# Changing a nanobody against an NmrA-like protein

The target was an NmrA-like domain-containing protein from rosids.

Target sequence: MKEGCSKVCVTGASGCIASSLVKKLLAKGHSVHATLRDLKNESKVSLLKSLPQSEGKLVLFEADIYNPNDFDLAIEGYEFVFHQYKNTSEAAVAASKSIALSCVRAGTVKRLIYIASVVSASSLNKISVRLLLE

Starting nanobody, numbered sequentially along the chain: EVQLVESGGRLVRTGGSLRLSCAASGDISSIYTMGWFRQAPGKEREVVAEISWIGGDTWHADFVKGRFTISRDNAKNTVYLQMNSLKPEDTAVYYCAALYQGSNGRAKRHWGQGTQVTVSS

The two are predicted to dock like this:
Amino acid sequence: MKEGCSKVCVTGASGCIASSLVKKLLAKGHSVHATLRDLKNESKVSLLKSLPQSEGKLVLFEADIYNPNDFDLAIEGYEFVFHQYKNTSEAAVAASKSIALSCVRAGTVKRLIYIASVVSASSLNKISVRLLLE
Amino acid sequence: EVQLVESGGRLVRTGGSLRLSCAASGDISSIYTMGWFRQAPGKEREVVAEISWIGGDTWHADFVKGRFTISRDNAKNTVYLQMNSLKPEDTAVYYCAALYQGSNGRAKRHWGQGTQVTVSS
Repeated sequence: MKEGCSKVCVTGASGCIASSLVKKLLAKGHSVHATLRDLKNESKVSLLKSLPQSEGKLVLFEADIYNPNDFDLAIEGYEFVFHQYKNTSEAAVAASKSIALSCVRAGTVKRLIYIASVVSASSLNKISVRLLLE
Repeated sequence: EVQLVESGGRLVRTGGSLRLSCAASGDISSIYTMGWFRQAPGKEREVVAEISWIGGDTWHADFVKGRFTISRDNAKNTVYLQMNSLKPEDTAVYYCAALYQGSNGRAKRHWGQGTQVTVSS
């Protein structure tokens, strides 16, 4: 029984930072739920499915920020949520609020970690990422 | 589509043991995980344990660690929940659930009808 493995959700997994995070989480043996806006984007879907250790550990979800409940299934039962979005906009703010509300509804989320596109994690975020990746 | 049939729920005394079963049939090749959730009267449904369909890795919620164990019989496509050291707080309807890939490529969760577990003092 692998007691150090966690259940981690990564939103916006089509982004470069988010897809690299998914790769690292899978390499450490975590179970990963990854959301993409469009599952018909073959290059990103194929890339994520080809990652080492993805079979049996990675589940892809289609989630659209314009549908507030789209993230509930991906977050339900999961312990850590990394939120990634590509643009700063009203839609990006709405998505962050929707993710936070979904985390509250799930009741299992220990940490919600916000990842901006080019900004590295803060010291708190670095600690959380280090614990999951170590 | 996936079909799930739970069985095994009954009345047991505090400290007792019980094993729940969930038989999966239908399009089981699309299953990512199987798991157990529970819902007590007046409370939100909560995840209890999950098992990956490929690889068989397990996860258990903190409130049941050391007491409940999820397992799978690959030959029967059946998932079990062994429940030991039962407490009155474990009283709930227990649902088997499958997370699977639907025909449109989107993940979906299918629920069984539930089996009642009642733990008396």

Every structure and outcome here was computed, and none has been confirmed by experiment.

## G to D at position 55

The nanobody's G55, in the CDR2 loop, had no consistent contact with the target. With aspartate there, the design came out far behind its parent, the starting nanobody, and no reliable pose was predicted. Contacts don't explain this, though the loop may need glycine's flexibility.

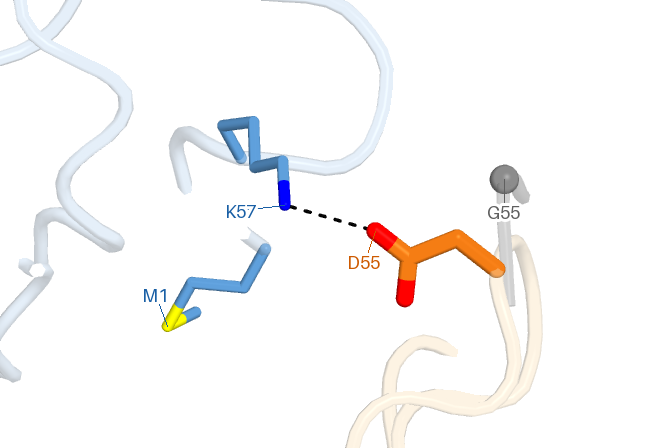
G (gray) to D (orange) at position 55, with the target's M1 and K57 in blue. Here and below, any dashes link polar atoms that lie close in one sampled model; the text counts only contacts that most of the models share.

## A to V at position 107

In CDR3, A107 rested against the target's F61. Valine was predicted to impair binding severely, leaving no dependable pose. Its branched side chain may have been too bulky.

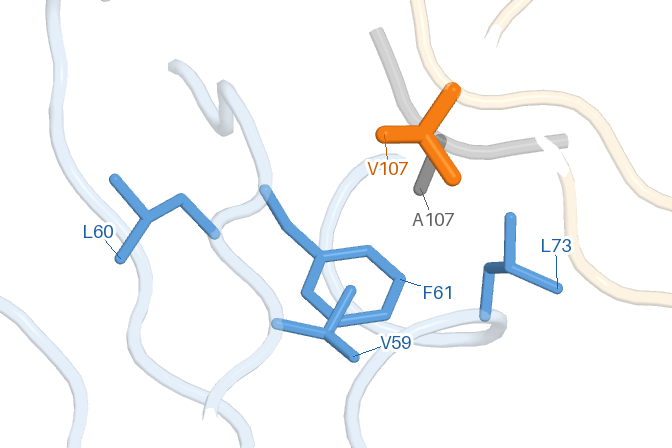
A to V at position 107, overlaid on the parent's pose, with target residues L60 and F61.

## R to S at position 106

R106, also in CDR3, lay against the target's E62 and formed a salt bridge with it. Serine came out ahead in the prediction, and this design became the parent.

S106 still touched E62 and now hydrogen-bonded to its backbone, while neighbouring A107 gained a backbone-to-backbone hydrogen bond with the target's L60. The smaller residue probably let CDR3 settle along this target strand, outweighing the lost salt bridge.

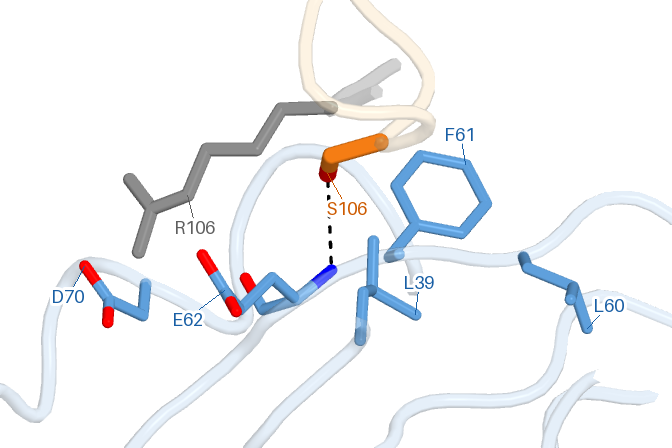
R to S at position 106, with target residues L60, F61 and E62.

## L to Y at position 99

CDR3's L99 sat against two hydrophobic target residues, F61 and L73. Tyrosine was expected to reduce affinity sharply. No convincing complex emerged, perhaps because the patch could not accommodate a larger, hydroxyl-tipped ring.

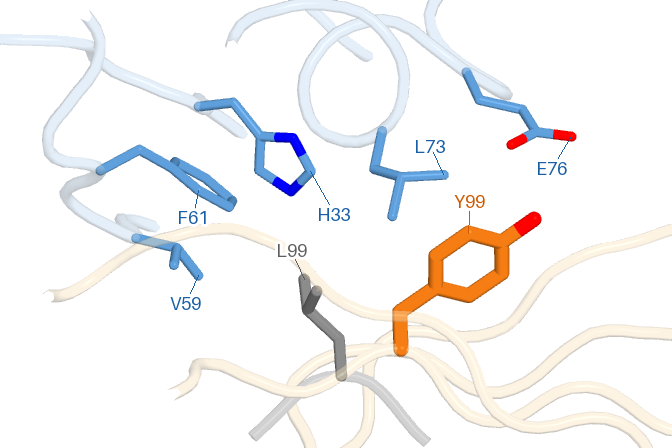
L to Y at position 99, with target residues V59, F61 and L73.

## I to R at position 54

I54, in CDR2, leaned on G56 in a target loop. Arginine left predicted binding about the same and was not kept. It only grazed the target's E55, forming no salt bridge, so neither side chain seems to have contributed much.

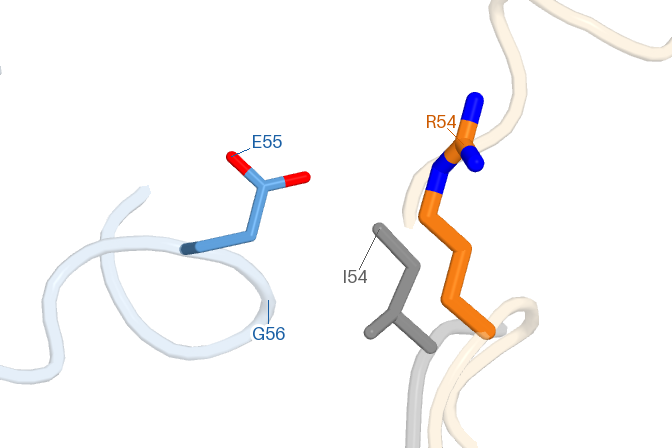
I to R at position 54, with target residues E55 and G56.

## A to P at position 107

In the parent, A107 touched the target's F61 and shared a backbone hydrogen bond with its L60. Proline fell far behind in the prediction, without a credible pose. It lacks an amide hydrogen and restricts the backbone, either of which could disrupt pairing with a strand.

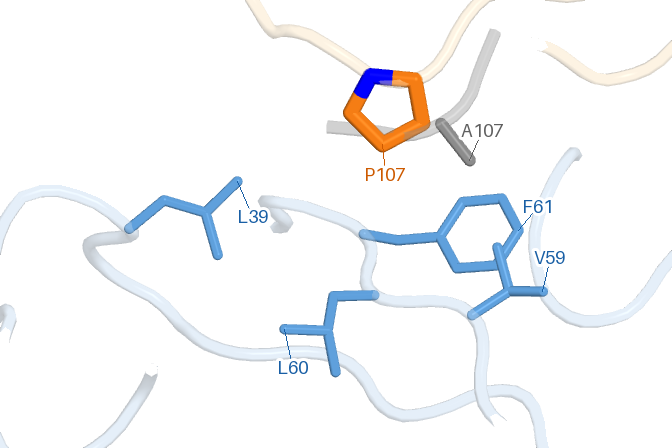
A to P at position 107, overlaid on the parent's pose, with target residues L60 and F61.

## L to H at position 99

Histidine replaced the leucine that met the target's F61 and L73. The change was predicted to impair binding greatly, and the nanobody could not be placed reliably. As with tyrosine, a rigid, more polar ring probably suited this greasy patch poorly.

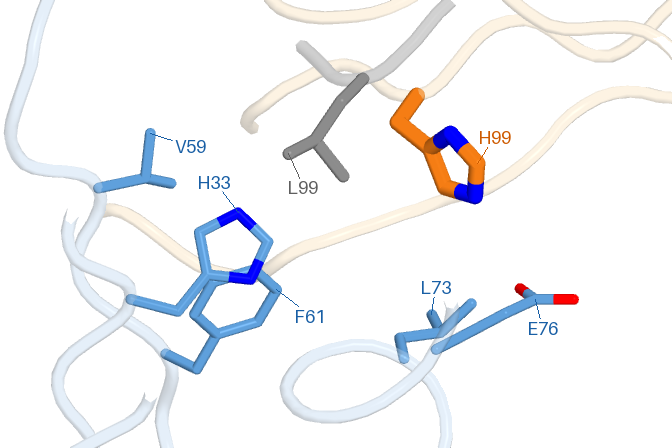
L to H at position 99, with target residues V59, F61 and L73.

## R to K at position 109

CDR3's R109 lay against L73 in a target helix and formed a salt bridge with the target's E76. Lysine, also positively charged, came out far behind in the prediction. Both contacts survived, but the pose shifted. Arginine's longer reach and broader charged group may have helped orient the nanobody.

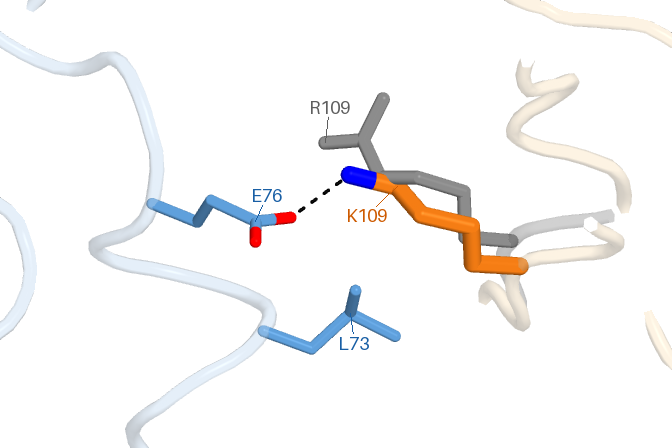
R to K at position 109, with target residues L73 and E76.

## K to Q at position 108

K108, in CDR3, only brushed the target's L73. Glutamine made little difference to expected affinity, and the parent stayed. Its contact was equally faint, suggesting that lysine's charge mattered little.

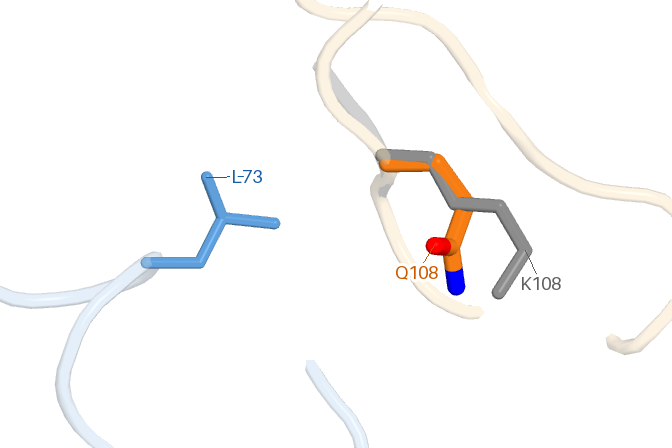
K to Q at position 108, with target residue L73.

## S to F at position 52

In the parent, CDR2's S52 made only glancing contact with the target's G56. Phenylalanine was predicted to improve binding and joined S106 in the new parent.

The ring packed against the target's M1 and S31. M1 also gained a backbone-to-backbone hydrogen bond with the nanobody's T58 and a contact with its W59, although L99 lost touch with the target's L73. The large hydrophobic side chain may have helped hold the target's N-terminus against CDR2.

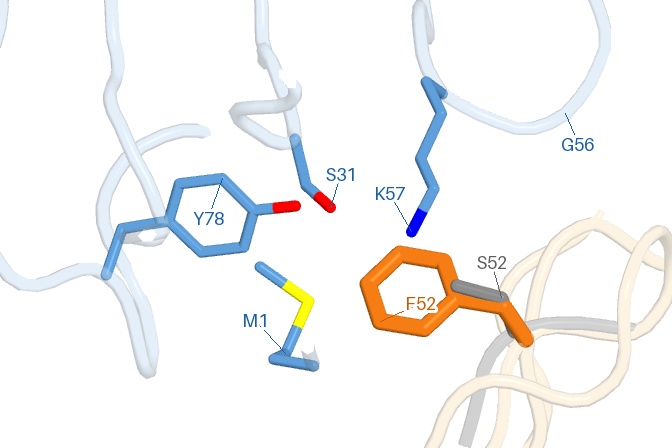
S to F at position 52, with target residues M1, S31 and G56.

## K to Y at position 108

Tyrosine replaced the lysine that skimmed the target's L73. This design came out behind in the prediction. Y108 hardly reached L73 either, and S106 stopped packing against the target's E62, so the ring may have disturbed CDR3 while adding nothing.

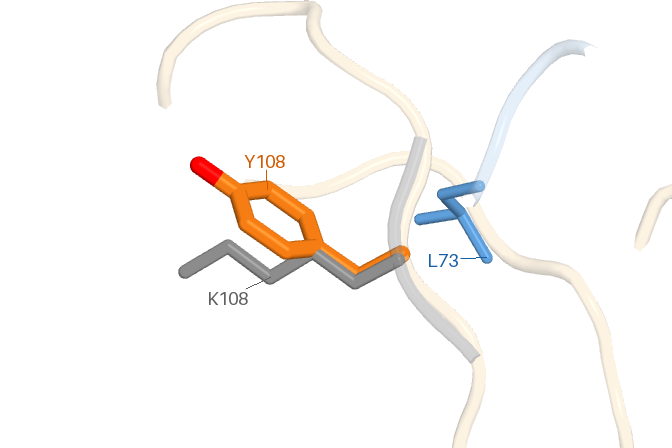
K to Y at position 108, with target residue L73.

## A to S at position 107

Serine added a hydroxyl to A107, which lay along the target's L60 and F61. The change was expected to reduce affinity greatly. Yet S107 kept both contacts and added another hydrogen bond to L60's backbone. The contacts don't explain the loss, though burying a polar group beside F61 might be costly.

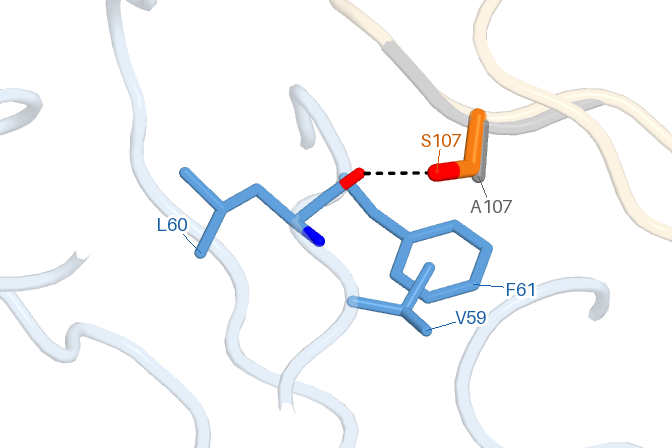
A to S at position 107, with target residues V59, L60 and F61.

## F to D at position 52

F52 packed against the target's M1 and S31. Aspartate put the design far behind in the prediction. It traded that packing for a salt bridge with the target's K57. Meanwhile, L99 regained the target's L73, and framework residue V47 lost the target's G77. Hydrophobic packing here was apparently worth more than a charge pair.

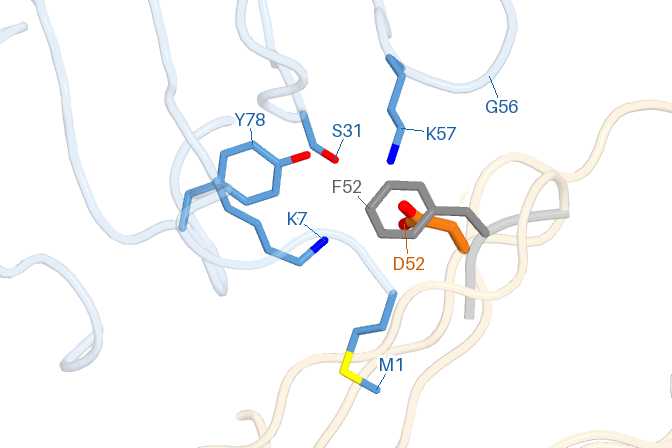
F to D at position 52, with target residues M1, S31 and K57.

## R to T at position 109

Threonine took the place of the arginine that spanned the target's L73 and E76. Binding was predicted to suffer badly, with no trustworthy pose. A short, neutral residue cannot form the salt bridge, though the lysine design suggested that shape mattered too.

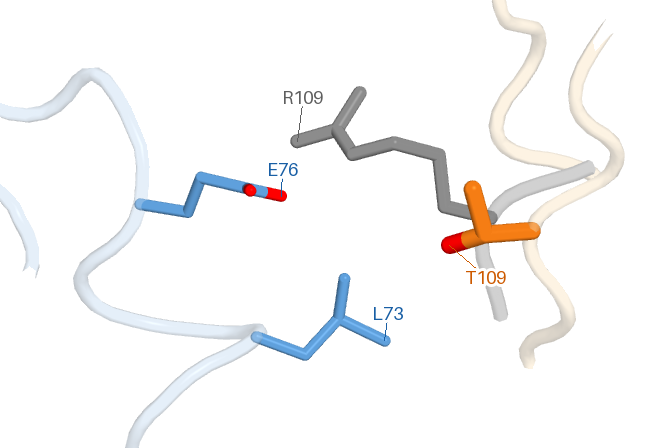
R to T at position 109, overlaid on the parent's pose, with target residues L73 and E76.

## E to W at position 50

CDR2's E50 formed a salt bridge with K7 on a target strand. Tryptophan was expected to reduce affinity steeply, and no clear binding arrangement emerged. The lost charge, the added bulk or both could be responsible.

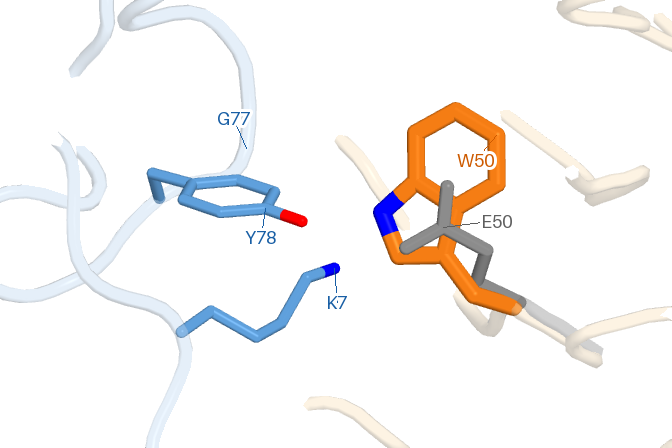
E to W at position 50, overlaid on the parent's pose, with target residues K7, G77 and Y78.

## A to D at position 107

Aspartate replaced the alanine that bonded to the target's L60 backbone and touched its F61. The design came out far behind in the prediction and lacked a reliable pose. A charged group probably fitted poorly in this seemingly tight, nonpolar spot.

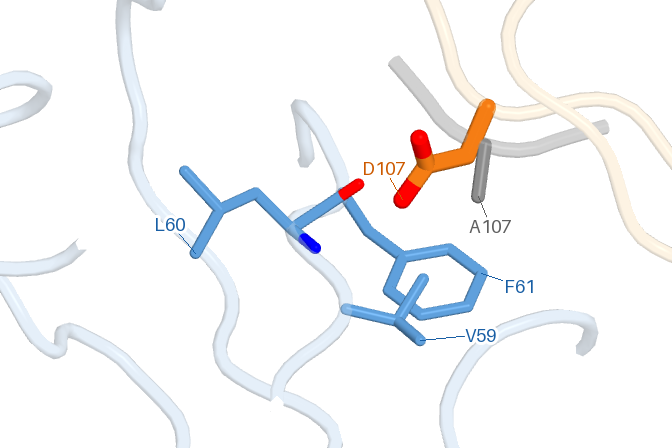
A to D at position 107, overlaid on the parent's pose, with target residues L60 and F61.

## W to K at position 59

W59, in CDR2, lay across the target's M1, K7 and E79. Lysine was predicted to impair binding and was not kept. It still touched K7 and formed a salt bridge with E79, while L99 regained the target's L73. However, M1 lost both this contact and its hydrogen bond with the nanobody's T58, which probably outweighed the gains.

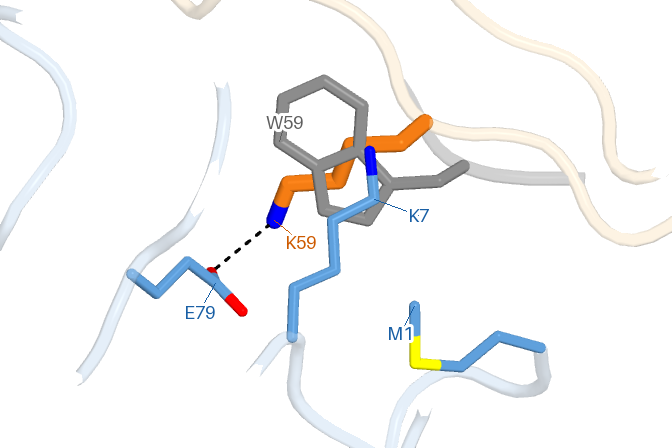
W to K at position 59, with target residues M1, K7 and E79.

## What this target wants from a binder

The best design combined R to S at position 106 with S to F at position 52. It came out far ahead of the starting nanobody in the prediction, with moderate confidence in its modelled interface.

Final sequence: EVQLVESGGRLVRTGGSLRLSCAASGDISSIYTMGWFRQAPGKEREVVAEIFWIGGDTWHADFVKGRFTISRDNAKNTVYLQMNSLKPEDTAVYYCAALYQGSNGSAKRHWGQGTQVTVSS

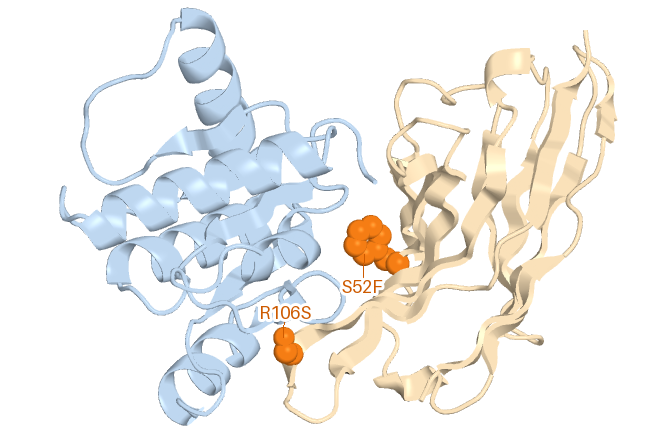
The final complex, with the target pale blue, the nanobody pale orange and the changed side chains as orange spheres.

In CDR3, the predictions favor small residues along the target's L60 to E62 strand: serine at 106 for hydrogen bonding to the backbone, and alanine at 107 against F61. They also favor leucine at 99 against the target's V59 and F61, and arginine at 109 against its L73 and E76.

In CDR2, they favor aromatic residues at 52 and 59 around the target's M1, glutamate at 50 opposite its K7, and glycine at 55. Untested contacts completed the modelled interface, with the nanobody's Y32, F37, V47 and D57 meeting the target's V59, E76, G77 and K57, respectively.

Arginine at 54 and glutamine at 108 were tolerated without predicted gain. The predictions argue against enlarging A107, putting polar rings at 99 or tyrosine at 108, replacing R109 even with lysine, and trading the aromatic packing at 52 or 59 for a salt bridge.